# Nanobody recognition of a metallo-beta-lactamase domain-containing protein

The target was a bacterial metallo-beta-lactamase domain-containing protein.

Target sequence: MWQLPFENYTGELVFLQEGDFIEVGEDRLAVLLTPGHSPGSLSFYAEKEGFVIGGDVLFNGSVGRTDLPGGSFTTLFQSIQTKLFVLPDDTKVYSGHGPVTTIGFEKMNNPYVKLF

Starting nanobody, numbered sequentially along the chain: QVQLQESGGGLVQAGDSLRLSCTTSGSISGILKTGWFRQAPGEEREFGASILDNGITLYADSVKGRFTISRDNAKNTVYLQMNSLKAEDTAVYYCAAKQLTRGPGITVSDYWGQGTQVTVSS

Backbone model:
């Protein structure tokens, strides 16, 4: 199980792992381990609100870069297939880079990771 | 190039089982996943099941619990065990693979078999 240190509001290190939850405002986000960009890359899923925050994992029409130390495209591909593409198709994907997309759209159209 | 050869299709009765095989050959380095799609007459090709390089399996809801995908690495063969077959499982079943190839950048290529007919009579 991969963990990454996470510095909270008070400057303390907090380790997050698959299956943990965090509170952001009034939202409760499930922690998903989605390595590939880095070994400890995380995504945060708000099931009730229908969105996922992936950072550098899945973009509209693209994926996170994997050419830095610790990166692996094969690992990123597996993360997306097993952790993100299993979410409901209408789940919105926020990455902080480029337009908002959905799981369903990327499953059909993403040139790197589309289902088939 | 990657070549995919399906086998094991045929005519069976509802409730029967059937096992499909997909043998990969050629330049098979870099296979990310192998899987099965199916296409009934007049319908779009539908995802059935896949197995990733790391052994994790994925299934469409329509086949969960009835179909099992597995792999024999020594034979470069992926199997689809289909149990409790229904008339609605009648389709051409296609094996497909995704391959990662190296070059100036990353390329992911799709390969498809020719398909094998499965017919389930009621």
């Amino acid at each position: 199980m991969w963990q990454l240190p996470f510095e909270n509001y008070t400057g303390e290190l907090v380790f997050l792992q698959e299956g943990d939850f965090i509170e952001v405002g009034e939202d409760r986000l499930a922690v998903l381990l989605t390595p590939g960009h880095s070994p400890g890359s995380l995504s945060f899923y708000a099931e009730k609100e229908g969105f996922v925050i992936g950072g550098d994992v899945l973009f509209n029409g693209s994926v996170g870069r994997t050419d830095l130390p610790g990166g692996s495209f094969t690992t990123l591909f597996q993360s997306i297939q097993t952790k993100l593409f299993v979410l409901p198709d209408d789940t919105k994907v926020y990455s902080g880079h480029g337009p908002v997309t959905t799981i369903g759209f990327e499953k059909m159209n993403n040139p790197y990771v589309k289902l088939f | 190039q990657v070549q995919l050869q399906e086998s094991g299709g045929g005519l069976v009765q509802a409730g029967d089982s059937l096992r499909l095989s997909c043998t990969t050959s050629g330049s098979i380095s870099g296979i990310l996943k192998t899987g099965w799609f199916r296409q009934a007459p007049g319908e779009e090709r539908e995802f059935g099941a896949s197995i990733l390089d790391n052994g994790i399996t994925l299934y469409a809801d329509s086949v969960k619990g009835r179909f099992t995908i597995s792999r024999d690495n020594a034979k470069n063969t992926v199997y689809l065990q289909m149990n409790s077959l229904k008339a609605e499982d009648t389709a051409v079943y296609y094996c497909a693979a995704k391959q990662l190839t190296r070059g100036p950048g990353i390329t992911v290529s799709d390969y498809w078999g020719q398909g094998t007919q499965v017919t389930v009579s009621s």

All structures and outcomes here were computed predictions, not experimental measurements.

## L32R

The L32R mutant was predicted to bind less strongly than its parent, the starting nanobody. In CDR1, Leu32 had rested against target Thr74 and Phe77, whereas arginine met target Pro111 in a different binding orientation. A long, charged side chain probably suited the original, largely nonpolar patch poorly.

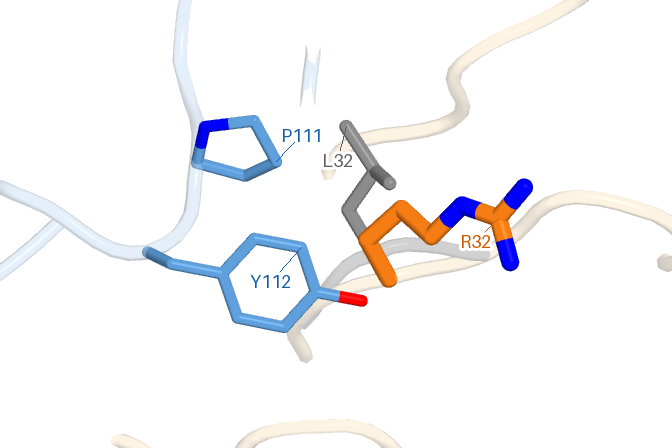
L32R near target Pro111 and Tyr112, with the old binder overlaid on the new pose, the old side chain gray, the new one orange and target residues blue. Here and below, any dashes link polar atoms that lie close in one sampled model; the text follows the consensus of the predictions, so the two can differ.

## K98W/I106Y

The CDR3 mutant K98W/I106Y lost much of its predicted affinity. Lys98 had lain against target Phe77, Leu115 and Phe116 and hydrogen-bonded to the backbone of Lys114, while binder Ile106 touched target Phe73. The mutant could not be placed reliably. Either new ring may have crowded the interface.

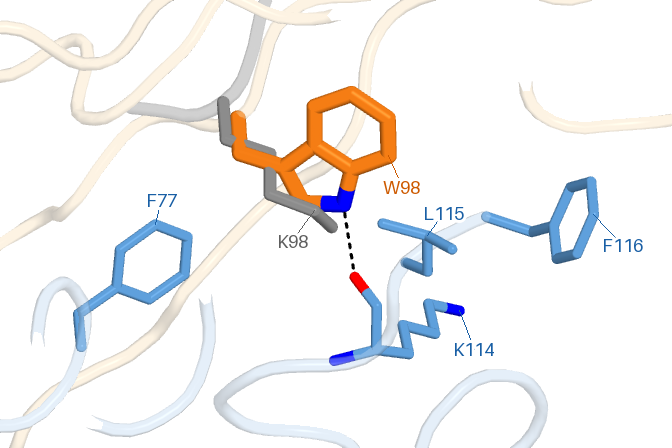
K98W with target Phe77, Lys114, Leu115 and Phe116.

## V108T

When V108T was introduced, modelled binding weakened sharply. Val108 in CDR3 had contacted target Phe73 and Tyr112, but the mutant gave no dependable complex. Threonine is nearly the same shape as valine, so the likely cost was a hydroxyl replacing a methyl group beside aromatic rings.

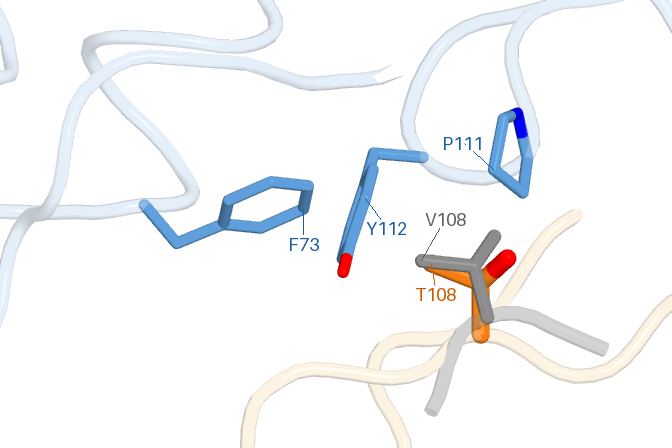
V108T with target Phe73, Pro111 and Tyr112.

## R102Q

The R102Q mutant was predicted to bind more strongly and became the parent. Neither residue at this CDR3 position made lasting contact with the target, but binder Ile106 now also reached target Tyr112. The benefit may have come indirectly, from a small adjustment of the loop.

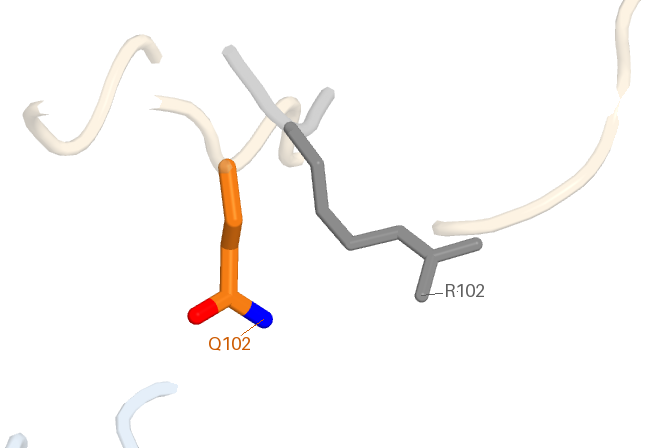
R102Q, with no target residue near enough to be drawn.

## K98F/I106T/V108N

The K98F/I106T/V108N mutant suffered a large loss of computed affinity, and its binding mode was uncertain. It replaced the lysine that bonded to the target backbone and put polar groups where binder Ile106 and Val108 had covered target Phe73 and Tyr112. Any of these changes could have contributed.

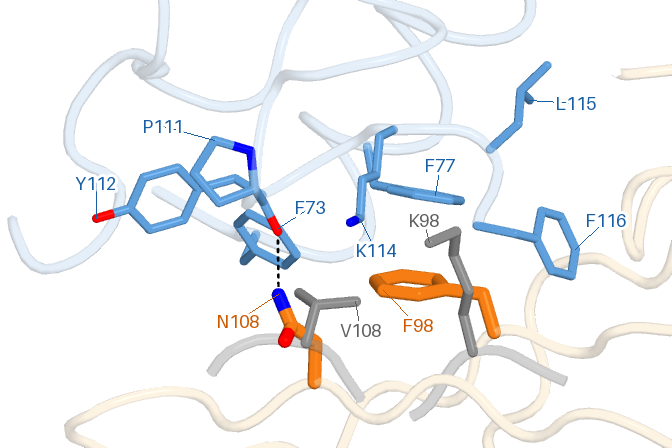
K98F and V108N with target residues including Phe73, Phe77, Tyr112 and Phe116.

## I56S/L58F/T107R

With I56S/L58F/T107R, predicted binding improved, and all three mutations were carried forward. In CDR2, Ser56 largely gave up the contact with target Thr82, while Phe58 settled against it; Leu58 had only grazed target Gln81. Arg107 in CDR3, like the threonine before it, had no stable partner, and binder Asn54 lost its hydrogen bond to target Gln78. The broad phenyl ring may have improved packing, but its effect was not isolated.

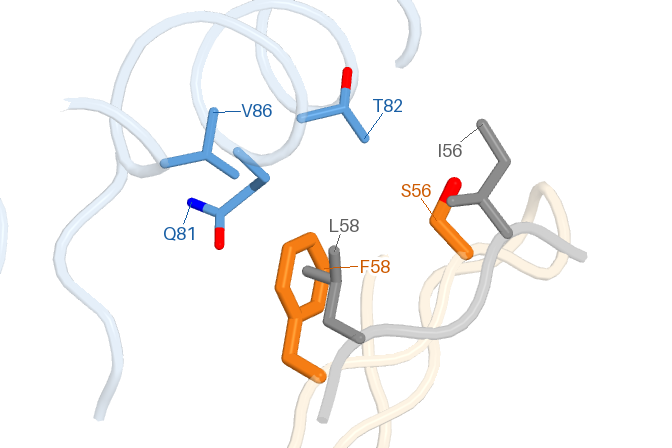
L58F and I56S with target Gln81, Thr82 and Val86.

## L32S/N54S/D110N

The L32S/N54S/D110N mutant was expected to bind far less strongly and yielded no reliable complex. In the parent, Leu32 contacted target Thr74 and Phe77, Asn54 in CDR2 met target Gln78, and Asp110 in CDR3 brushed target Phe116. Losing leucine's nonpolar surface was one plausible cause, inseparable from the other changes.

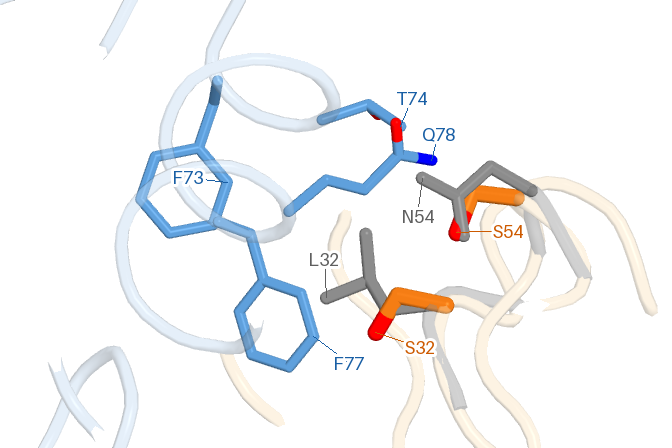
L32S and N54S with target Phe73, Thr74, Phe77 and Gln78.

## N54P

The N54P mutant lost predicted affinity. Proline lay against target Gln78 just as asparagine had, so the contacts did not explain the decline. Its rigid ring may have strained CDR2.

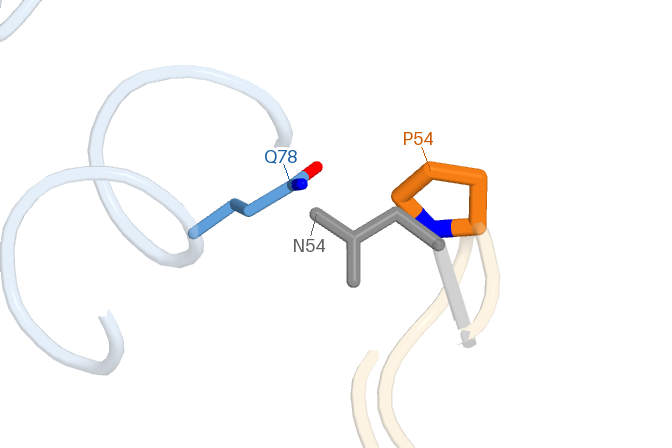
N54P with target Gln78.

## L100I

Introducing L100I weakened modelled binding. Both isomers at this CDR3 position touched target Phe73, but binder Lys98 lost its contact with target Leu115. Branching closer to the backbone perhaps shifted the neighbouring stretch of loop.

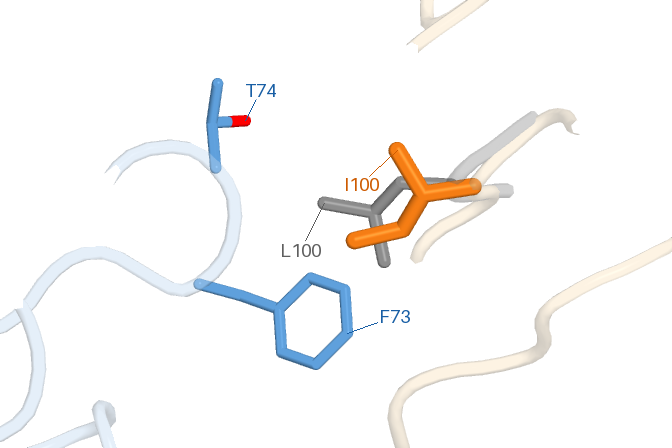
L100I with target Phe73 and Thr74.

## T34I/D53K

The T34I/D53K mutant was predicted to bind more tightly and became the parent. Position 34 in CDR1 made no persistent target contact before or after, and position 53 in CDR2 still only skimmed target Thr74 and Gln78. Elsewhere, binder Asn54 gained a backbone hydrogen bond to target Gln78, and binder Asp110 closed against target Phe116. This suggested better seating of the loops, although neither mutation could be credited alone.

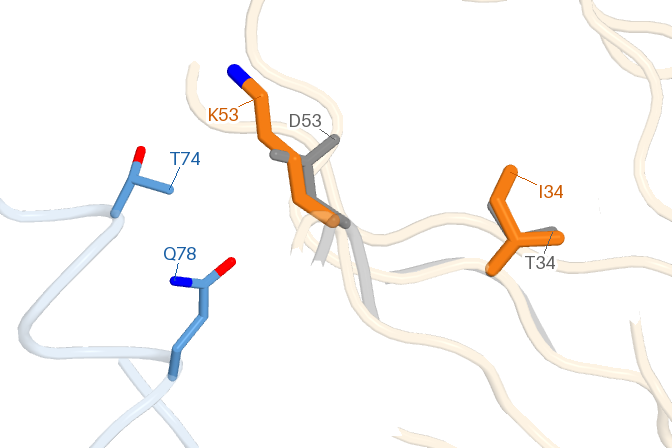
D53K and T34I with target Thr74 and Gln78.

## K98Y

The K98Y mutant lost a great deal of computed affinity. Tyrosine kept contact with target Phe77 and Phe116 but exchanged Leu115 for Tyr112, and its hydrogen bond moved from the target backbone at Lys114 to that at Tyr112. Binder Lys33 gained a bond to the backbone of target Leu115, yet binder Asp110 and Trp112 both parted from target Phe116. The ring apparently disturbed packing that the slender, flexible lysine allowed.

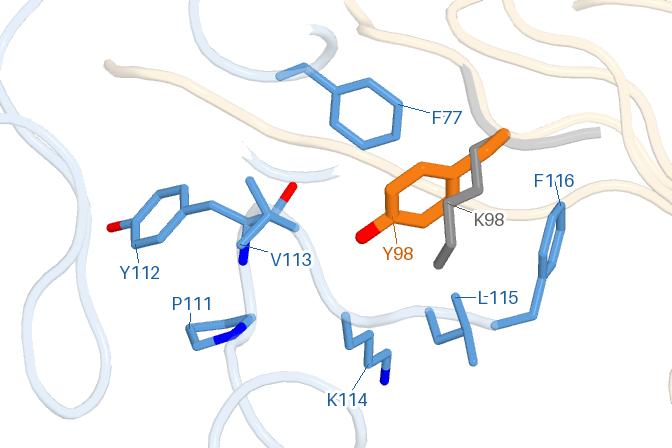
K98Y with target Phe77 and the segment from Pro111 to Phe116.

## L32H/A96W/A97Y

When L32H/A96W/A97Y was introduced, predicted binding fell steeply, and no trustworthy arrangement emerged. Leu32 had contacted target Phe73, Thr74 and Phe77. In CDR3, Ala96 had sat against target Phe116, with Ala97 at its fringe. Large rings may have filled the space that this phenylalanine needed, while histidine made position 32 more polar.

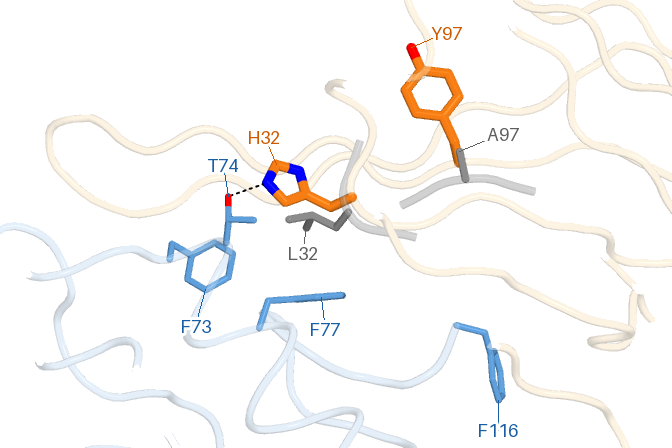
L32H and A97Y with target Phe73, Thr74, Phe77 and Phe116.

## N54W/I106Y

The N54W/I106Y mutant was predicted to bind much less strongly. Trp54 spread over target Thr74, Phe77 and Gln78 but lacked the backbone hydrogen bond, and binder Tyr106 kept target Phe73 while losing Tyr112. Binder Leu32 and Leu52 also separated from target Phe73 and Gln78, respectively. The added bulk seemed to displace existing contacts.

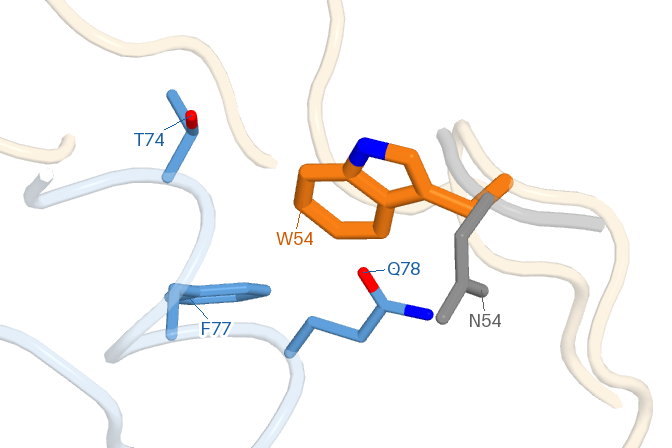
N54W with target Thr74, Phe77 and Gln78.

## K33R

The K33R mutant showed a large drop in modelled affinity. Lys33 in CDR1 had contacted target Phe77 and Phe116 and hydrogen-bonded to Gln81. Arginine retained only Phe77 of these, turning to target Leu115 and bonding to its backbone. Binder Lys98 lost its hold on target Lys114 and Leu115, as did binder Val108 on target Tyr112. Positive charge alone was apparently insufficient without lysine's shape.

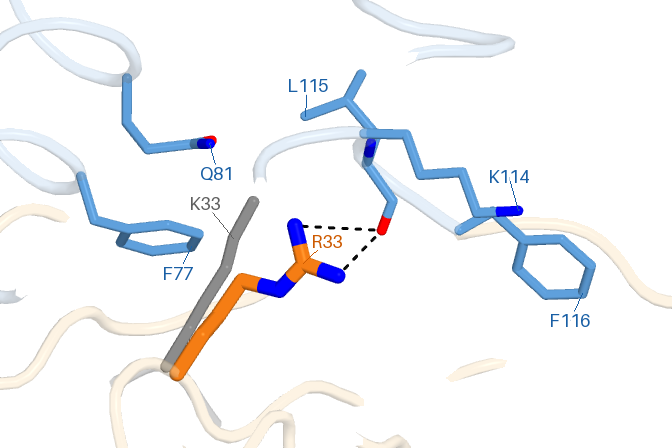
K33R with target Phe77, Gln81, Lys114, Leu115 and Phe116.

## S56I

With the reversion S56I, predicted binding stayed about the same, and the parent kept serine. Isoleucine restored packing against target Thr82 without evident benefit. The earlier gain from I56S/L58F/T107R therefore probably owed more to one or both of the other mutations.

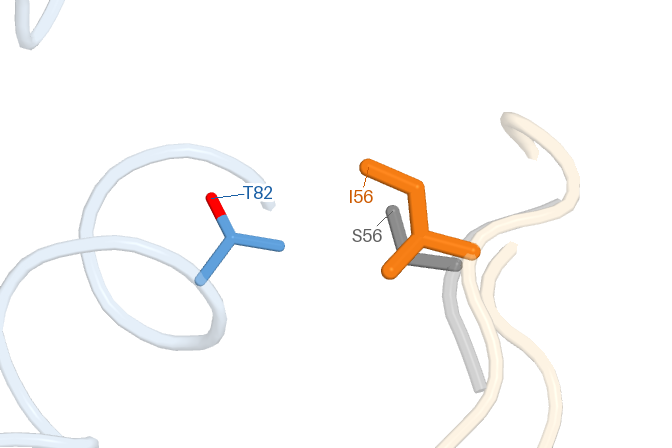
S56I with target Thr82.

## G35R/F58Q

The G35R/F58Q mutant was expected to bind far more weakly and could not be positioned with confidence. Gly35 in CDR1 had lain just within reach of target Phe116, where arginine may have found no room. Glutamine also removed the binder ring that covered target Thr82, so either mutation could have been responsible.

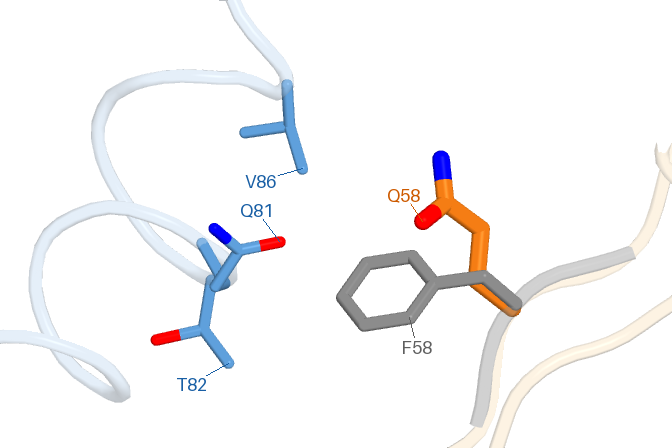
F58Q with target Gln81, Thr82 and Val86, the mutant overlaid on the parent's pose.

## K33A/F58S/I106L

The K33A/F58S/I106L mutant lost predicted affinity by a wide margin. Ala33 still touched target Phe116 but no longer reached Phe77 or Gln81, and binder Ser58 made no sustained contact. Binder Leu106 preserved isoleucine's partners, although binder Val108 and Trp112 lost target Tyr112 and Phe116, respectively. The two shortened side chains offered a likely, though unproven, explanation.

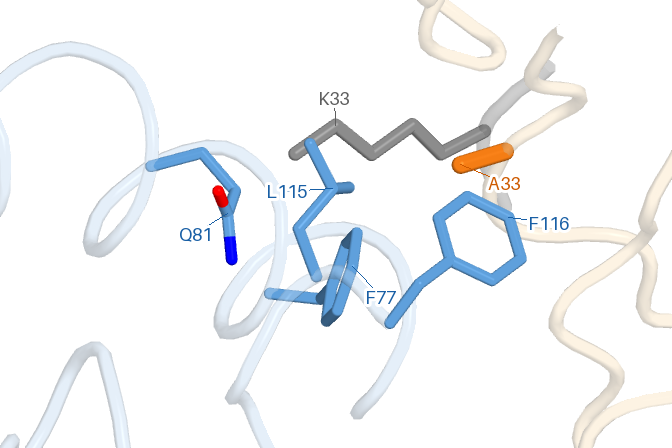
K33A with target Phe77, Gln81, Leu115 and Phe116.

## T34I/D53K/I56S/L58F/R102Q/T107R

The best design carried these six mutations and was predicted to bind far more strongly than the starting nanobody, with a confidently modelled interface.

Final sequence: QVQLQESGGGLVQAGDSLRLSCTTSGSISGILKIGWFRQAPGEEREFGASILKNGSTFYADSVKGRFTISRDNAKNTVYLQMNSLKAEDTAVYYCAAKQLTQGPGIRVSDYWGQGTQVTVSS

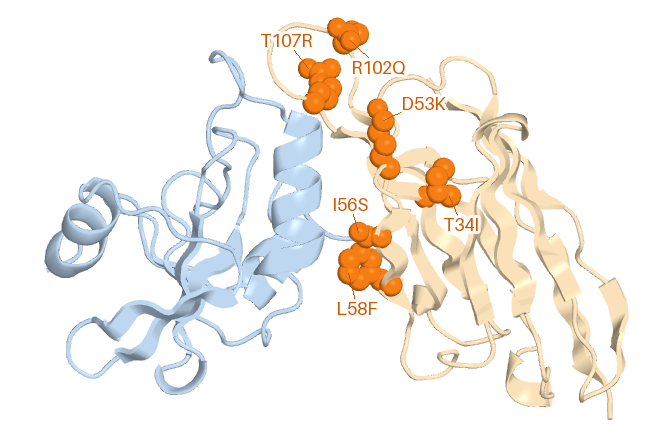
The whole final complex, with the target pale blue, the binder pale orange and side chains that differ from the start as orange spheres.

## What the predictions favored

The predictions favored close, nonpolar cover for the target's aromatic residues. Binder Leu32 and Leu100 met the helix bearing target Phe73, while binder Ile106 and Val108 bridged that ring and target Tyr112. Target Phe116 was surrounded by the binder's small Ala96, its Asp110 and its framework residues Phe37 and Trp112. Lysine was preferred at binder positions 33 and 98, each combining packing against target Phe77 and Phe116 with a hydrogen bond. In CDR2, Leu52, Asn54 and Phe58 followed the target helix from Gln78 to Thr82, and position 56 accepted serine or isoleucine.

Mutants that added bulk or polarity to this core fared poorly, and even the conservative K33R, L100I and V108T were disfavored. The predicted gains came from keeping the core residues and changing positions at or beyond the edge of the interface.